# Nanobody swaps against a CBS domain-containing protein

The target is a CBS domain-containing protein from Actinomycetota.

Target sequence: MPLVSDVMTRSLLTISAEAKLGEAAQRMEERGVGAVVVLEGERVAAILTERDVLKAVAAGQDGSALITDWMTRHPDTIEPTDTTDHAAALMIHGGFRHLPVVEEGRVVGILSIRDLMRVALEDRAPRGV

Starting nanobody, numbered sequentially along the chain: QVQLQESGGGLVQPGGSLRLSCAASGFTVRSSAMSWVRQAPGEGREWVSSILGDSGDIYYADSVKGRFTIARDNVKNTLYLLMDSLKSDDTAVYYCARLPFPGFPVSWGQGTQVTVSS

This is the structural model for those sequences.
């Protein structure tokens, strides 16, 4: 039953490839999300995650570091008509926690592993709160 | 044969604590995504927390974040849920679940009742 389109977040955070790590971290924190997407036109060029920010800090970097040194170029993607089981398998096999969702070459959303766990185990529609 | 057996539930006052255990057999808890799921009377199942098998990454529902802690003991092959600062809204049957990769069904324990009553 659950398709990627049923679970994905449509309002995703994007950022310029020229951005610095501090800006990326601040925007993730303000939006309450764990990833930002770098676009070339409407196409996904890269993804930067909070885990990438953590790796950079662990390596001694600060907010002036360039995201291009820490982002993942050409990330794996998935289509909105694909299944959430397939998305989960890709994330677990690939060791990543976020997947950009692409339709006809254009980014249309993003998935997180947290959302996939919730959907796989609950049998109730989202509550209206 | 995969088996999951929960224990540690009970009656507790608001603000109290409990530790739930889930003894697993027929598989290694480290090899699977393991989860706690709860079901209050008249409600659907609500995901509480998960720990991924290979990475050990941990996730919580917003409703329990900061109050509950998931843990596993790979030697005893046991999953735990440490529940602090319990509220009446936490009253539910708590299930241990194994979420295998695609092509395999979720395995469920029998559940253990947690009742938070003033």
């Amino acid at each position: 039953m659950p398709l990627v389109s049923d679970v994905m977040t449509r309002s995703l955070l994007t950022i310029s490839a020229e951005a610095k790590l501090g800006e990326a971290a601040q925007r993730m924190e303000e939006r309450g999300v764990g990833a930002v997407v770098v676009l070339e036109g409407e196409r996904v060029a890269a993804i930067l995650t909070e885990r990438d920010v953590l790796k950079a800090v662990a390596a001694g970097q600060d907010g002036s570091a360039l995201i291009t040194d820490w982002m993942t170029r050409h990330p794996d993607t998935i289509e909105p008509t694909d299944t959430t089981d397939h998305a989960a398998a890709l994330m677990i096999h690939g060791g990543f926690r976020h997947l950009p969702v692409v339709e006809e070459g254009r980014v249309v959303g993003i998935l997180s592993i947290r959302d996939l766990m919730r959907v796989a185990l609950e049998d109730r529609a989202p509550r209206g709160v | 044969q995969v088996q999951l057996q929960e224990s540690g539930g009970g009656l507790v006052q608001p603000g109290g604590s409990l530790r739930l255990s889930c003894a697993a057999s027929g598989f290694t808890v480290r090899s699977s995504a393991m989860s706690w799921v709860r079901q209050a009377p008249g409600e659907g199942r609500e995901w509480v927390s998960s720990i991924l098998g290979d990475s050990g990454d941990i996730y919580y529902a917003d409703s329990v974040k900061g109050r509950f802690t998931i843990a596993r003991d790979n030697v005893k092959n046991t999953l735990y849920l440490l529940m602090d600062s319990l509220k009446s809204d936490d009253t539910a049957v708590y299930y241990c679940a194994r979420l295998p990769f695609p092509g395999f069904p979720v395995s469920w324990g029998q559940g253990t009742q947690v009742t938070v009553s003033s």

All structures and binding effects here are computed estimates that would need confirming by experiment.

## CDR2 and neighbouring CDR1

The first mutant combines S35D and L52F. The predicted effect on affinity is strongly detrimental. In the starting design, binder S35 grazes target L121, and binder L52 lies just within reach of target I113 and M117. The mutant has no reliable modelled pose. A charge beside a leucine or an oversized ring could be responsible, but the swaps are not tested separately. The starting design remains the parent, the design on which the next mutant is built.

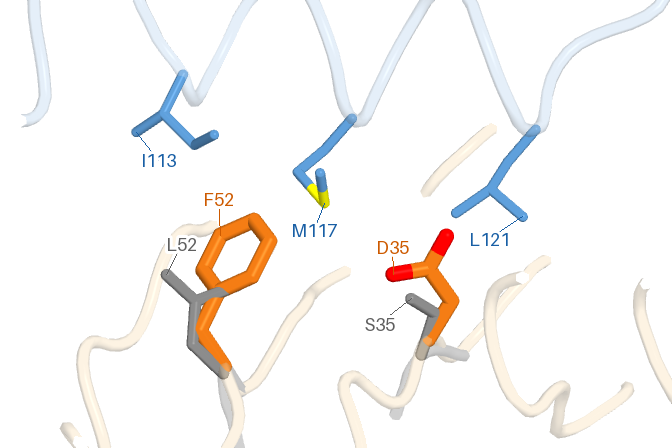
L52F and S35D laid onto the parent's pose, with old side chains in gray, new ones in orange and target I113, M117 and L121 in blue. Dashes in these pictures mark polar contacts in a single prediction; only those that persist from model to model count as bonds in the text.

Relative to the parent, L52V with Y59M is expected to bind about the same. The pose shifts, and the shorter binder V52 rests against target I92. Binder M59 keeps the tyrosine's packing on target I113 and R114 but lacks its hydrogen bond to target R97. The gain and the loss may offset each other. Neither swap is kept.

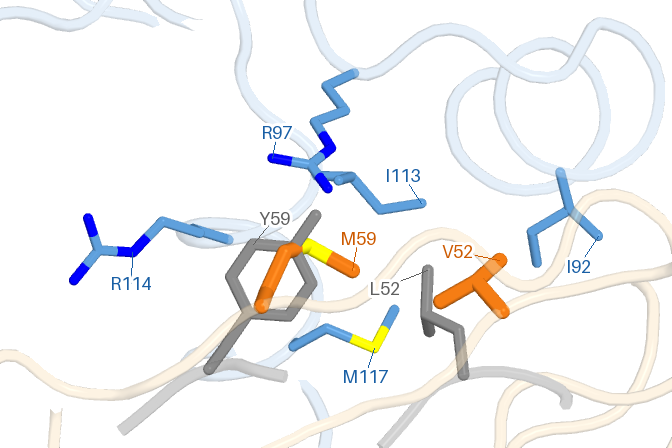
Y59M and L52V with target I92, R97, I113, R114 and M117.

For S50Y with Y59W, the computed consequence for complex formation is a loss. The small binder S50 sits against target M117, with binder Y59 lying on target I113 and R114. Once both are enlarged, the nanobody cannot be placed with confidence. Crowding against this target helix is a plausible cause, and the parent stays.

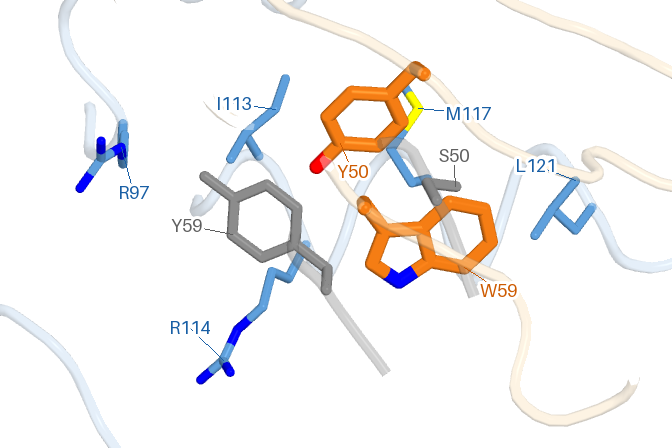
Y59W and S50Y with target R97, I113, R114, M117 and L121.

Against the target, the D54G mutant is predicted to perform worse than the parent. Binder D54 has no consistent target contact, and the mutant's placement is uncertain, so contacts do not explain the result. Glycine may loosen CDR2, or the missing charge may matter at a distance. The aspartate stays.

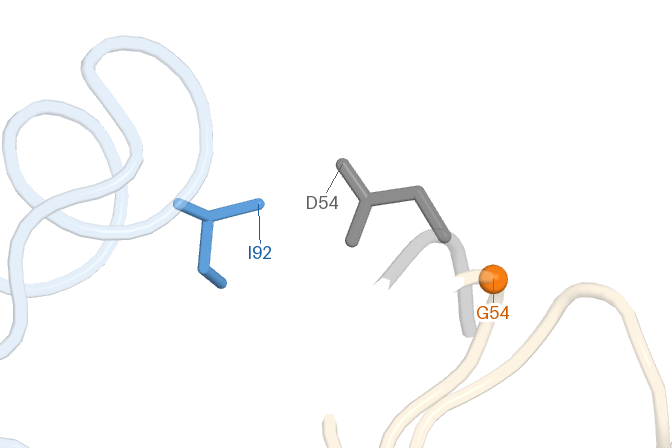
D54G with target I92.

## CDR3 and the polar edge of CDR2

What P100E does to modelled binding, relative to the parent, is improve it. Neither proline nor glutamate holds a lasting contact here, but the neighbours gain some. Binder F101 now packs against target A88, binder F104 meets target A120, and the backbone of binder G103 hydrogen-bonds to target D85. Removing proline's constraint may let CDR3 settle onto the target helices. The P100E mutant becomes the parent.

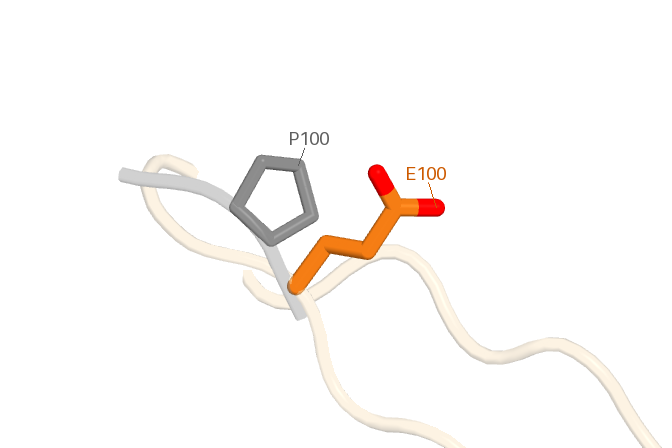
P100E, with no target residue close enough to be drawn.

With S55D and G103S together, predicted binding goes up. In the parent, binder S55 hydrogen-bonds to target R97, whereas D55 forms salt bridges with target R51 and R97. Binder S103 only brushes target D85, giving up the glycine's backbone hydrogen bonds to target D85 and R124. Elsewhere, binder F101 reaches target I113, and binder R45 gains a salt bridge and a backbone hydrogen bond with target D123. A carboxylate suits the target arginines, though neither swap can be credited alone. Both carry forward.

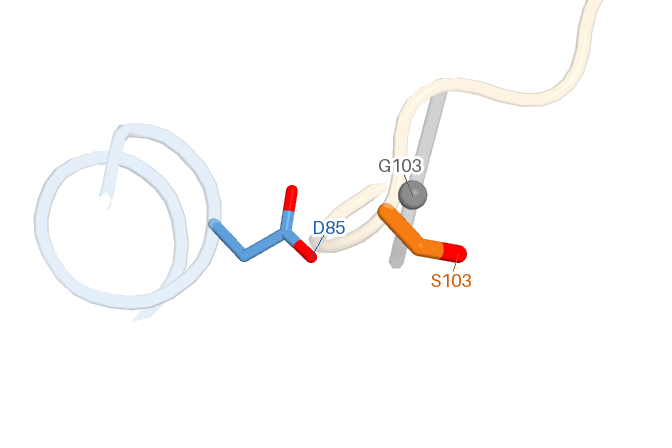
G103S with target D85.

## The hydrophobic face around target M117

Next come S50W and Y59R, whose expected effect on affinity is severely detrimental. Binder S50 and Y59 both touch target M117 in the parent, and the tyrosine also covers target I113 and R114. No dependable pose emerges for the mutant. Tryptophan may not fit where serine sits, and the new arginine may be repelled by target R114. Both aromatic swaps at binder position 50 have come with a change at 59, so the blame cannot be divided. The pair is dropped.

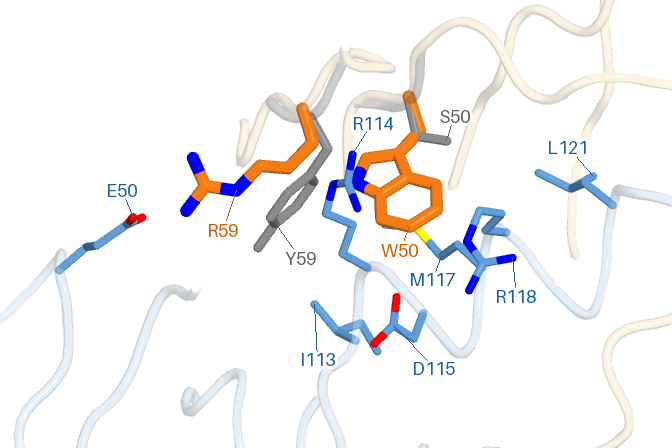
Y59R and S50W laid onto the parent's pose, among target residues including I113, R114, M117 and R118.

Compared with the parent, L52G with F101M is predicted to bind far worse. Binder L52 now lies against target R97 and M117, while the ring of binder F101 spans target I92, I113 and M117. The mutant's position on the target is unresolved. Removing the leucine side chain and trading the ring for a flexible chain probably strips away too much nonpolar packing. The parent is unchanged.

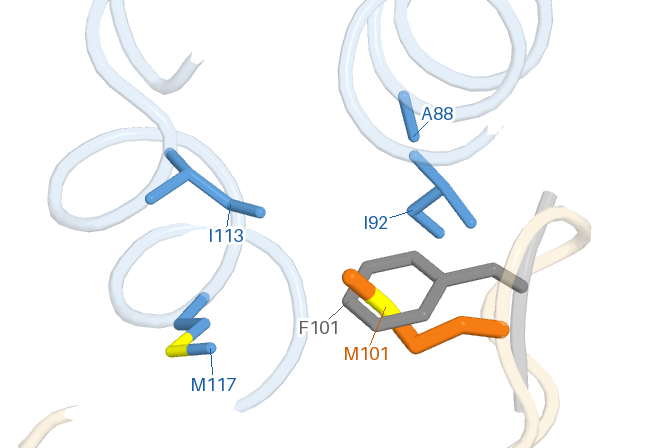
F101M with target A88, I92, I113 and M117.

For S35G with F101I, the modelled consequence for complex formation is little or no difference. Binder G35 skims target L121, much as serine does. Binder I101 keeps target I92 but no longer reaches I113 or M117. Meanwhile, binder R45 exchanges its earlier bonds with target D123 for hydrogen bonds to the backbone of target E122 and D123, plus packing on E122. A ring at binder position 101 thus seems dispensable in this combination, perhaps because the rearrangement compensates. Neither swap is adopted.

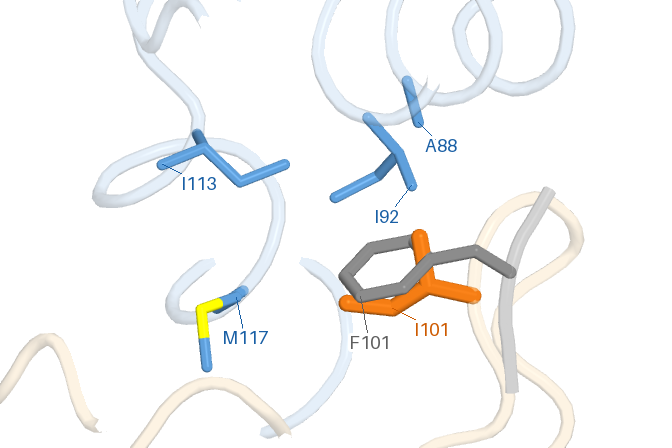
F101I with target A88, I92, I113 and M117.

Against the target, the L99D mutant is computed to perform far worse than the parent. Binder L99 nestles against target M117 and L121, and with aspartate there is no trustworthy pose. This single swap points clearly to position 99. The likely cause is that a carboxylate removes hydrophobic contact and must shed water beside nonpolar residues that offer nothing in return. The leucine stays.

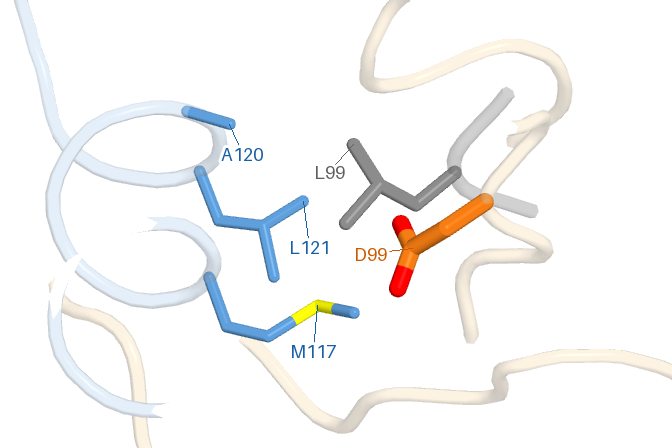
L99D with target M117, A120 and L121.

## The CDR3 tip and surrounding loops

What F104L does to predicted binding is essentially nothing. Binder F104 contacts target A88, L116 and A120. The leucine keeps only A120 of these and adds a backbone hydrogen bond to target R124, while binder R45 loses its salt bridge and backbone hydrogen bond with target D123. The site appears to tolerate a smaller hydrophobic side chain, but the parent is retained.

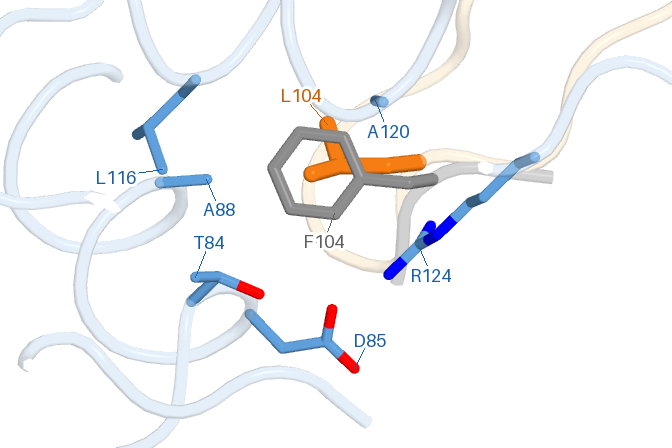
F104L with target T84, D85, A88, L116, A120 and R124.

With D55W and P102Y, expected binding goes down sharply. Binder W55 makes only glancing contact with target R51, and the aspartate's salt bridges to target R51 and R97 are gone. Binder Y102 packs and hydrogen-bonds with target H93, whereas the proline lies on target A88 and A89. Binder F104 also leaves target L116 and picks up target D85, and binder R45 loses its backbone bond to target D123. Lost charge pairing, a displaced loop or both may outweigh the new contacts. Both swaps are discarded.

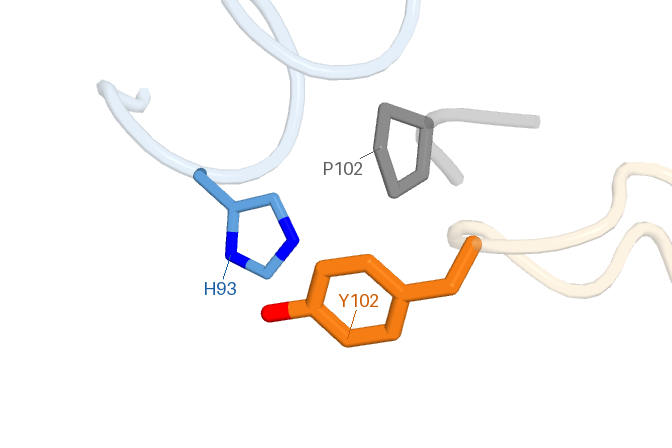
P102Y with target H93, the old binder laid onto the new pose.

The next mutant pairs A33N with F104L, and the computed effect on affinity is heavily detrimental. Binder position 33 makes no persistent target contact with either side chain. Binder L104 now touches target D85 in place of A88, L116 and A120. Binder W47 gains target L121, while binder R45 loses its bonds to target D123. Since F104L alone is neutral despite the same R45 losses, A33N is implicated, at least in this pairing. The larger, polar asparagine may disturb the seating of CDR3. The parent stands.

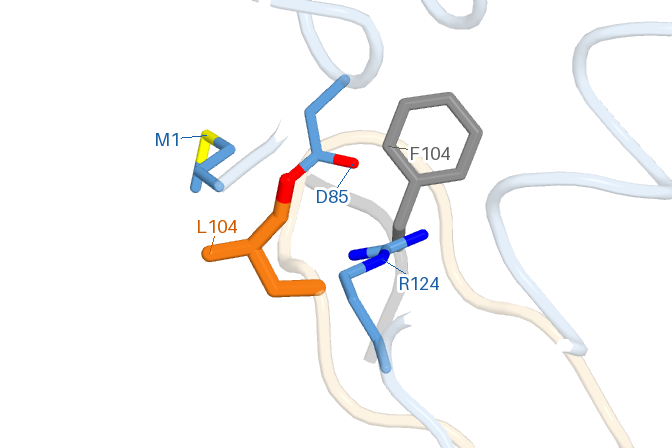
F104L in the mutant carrying A33N, with target M1, D85 and R124 and the old binder laid onto the new pose.

Relative to the parent, F104L with P105D is predicted to bind better. Binder L104 keeps target A88 and trades target L116 and A120 for T84. Binder D105, like the proline it replaces, has no stable partner on the target. Comparison with F104L alone suggests that P105D supplies the gain in this background, though no direct contact explains it. Backbone freedom or the added charge may help, as with P100E. Both swaps enter the parent.

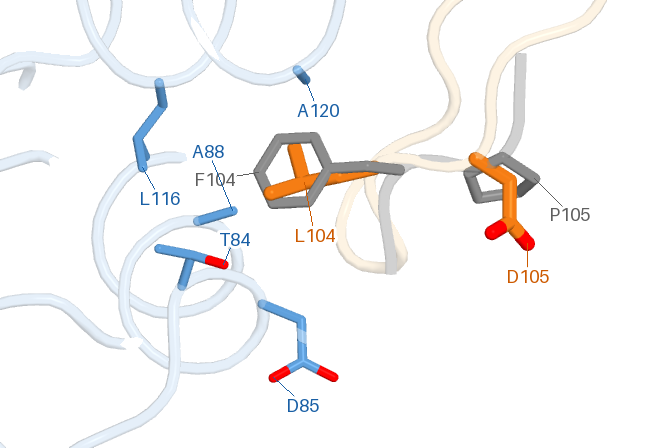
F104L and P105D with target T84, D85, A88, L116 and A120.

## The patch around target R97 and I113

For D57W with F101W, the expected consequence for complex formation is a loss. Binder W57 lies against target R97 and I113 but cannot replace the aspartate's salt bridge to R97. Binder W101 retains target A88, I92, I113 and M117, adds target L116, and hydrogen-bonds to the backbone of target A88. Binder L52 also gains target I113. The extra packing may fail to repay the lost salt bridge, though either tryptophan could be at fault. Neither is kept.

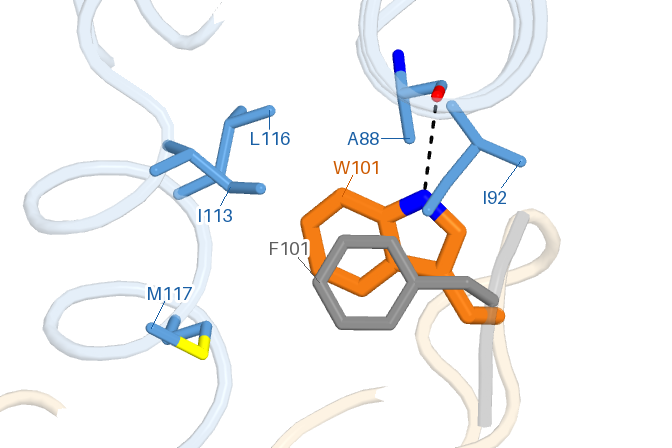
F101W with target A88, I92, I113, L116 and M117.

Against the target, the Y59H mutant is modelled as performing worse than the parent. Binder Y59 covers target I113, R114 and M117, whereas histidine reaches only M117. Binder D57 gains packing on target R97, but binder F101 loses target M117. The smaller, more polar ring probably covers this helix less well. That fits the earlier neutral mutant carrying Y59M, where methionine still reaches target I113 and R114. The tyrosine stays.

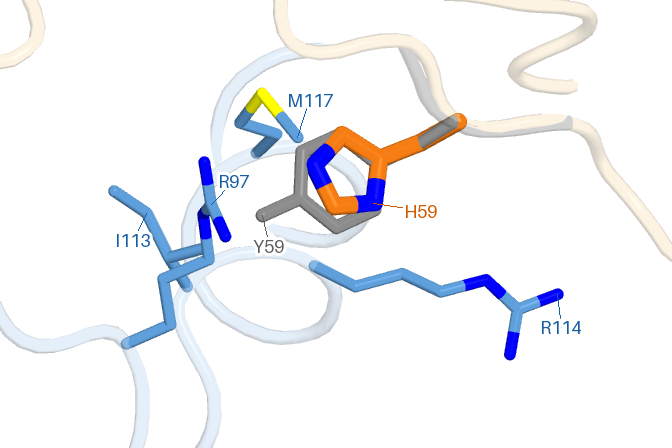
Y59H with target R97, I113, R114 and M117.

## The whole interface

The best design overall carries S55D, P100E, G103S, F104L and P105D. It is predicted to bind far better than the start, and its interface is modelled with confidence.

Final sequence: QVQLQESGGGLVQPGGSLRLSCAASGFTVRSSAMSWVRQAPGEGREWVSSILGDDGDIYYADSVKGRFTIARDNVKNTLYLLMDSLKSDDTAVYYCARLEFPSLDVSWGQGTQVTVSS

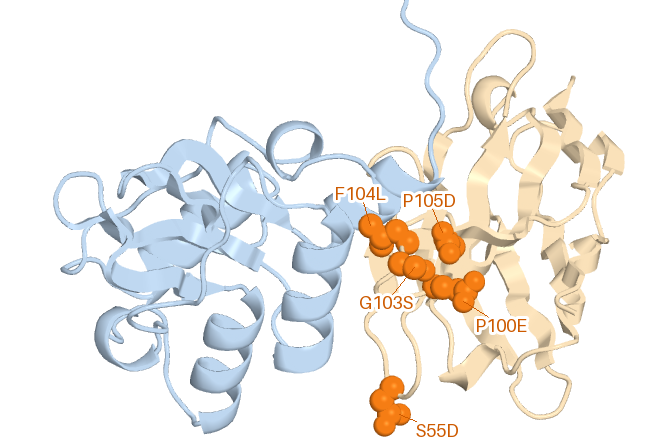
The final complex, with the target in pale blue, the binder in pale orange and side chains that differ from the start as orange spheres.

The predictions favor nonpolar cover over target I113, M117 and L121. Binder L52, Y59, L99 and F101 gather around target M117 with the small S50, while binder S35, V37, V106 and W108 meet target L121. Binder F101, P102 and L104 extend this cover to the target helix bearing T84, A88, A89 and I92. Aliphatic side chains can serve at binder positions 101 and 104, depending on the accompanying swaps.

Around that core, the predictions favor acids facing arginines: binder D57 with target R97, and binder D62 with target R114. The framework also contributes binder W47 on target R114, R118 and E122, and backbone hydrogen bonds from binder Y60 to target R114 and binder R45 to target D123. Binder D55 forms salt bridges when introduced, although these are not among the final contacts. Acids in place of prolines at binder positions 100 and 105 appear to help indirectly.

The clearest swaps to avoid in the binder are L99D, Y59H and D54G, each unfavorable alone. Paired swaps also cast suspicion on aromatics at 50, tryptophan at 55 or 57, tyrosine at 102, glycine or phenylalanine at 52, aspartate at 35 and asparagine at 33. Overall, the predictions favor a snug hydrophobic centre, with acidic side chains kept to its edges.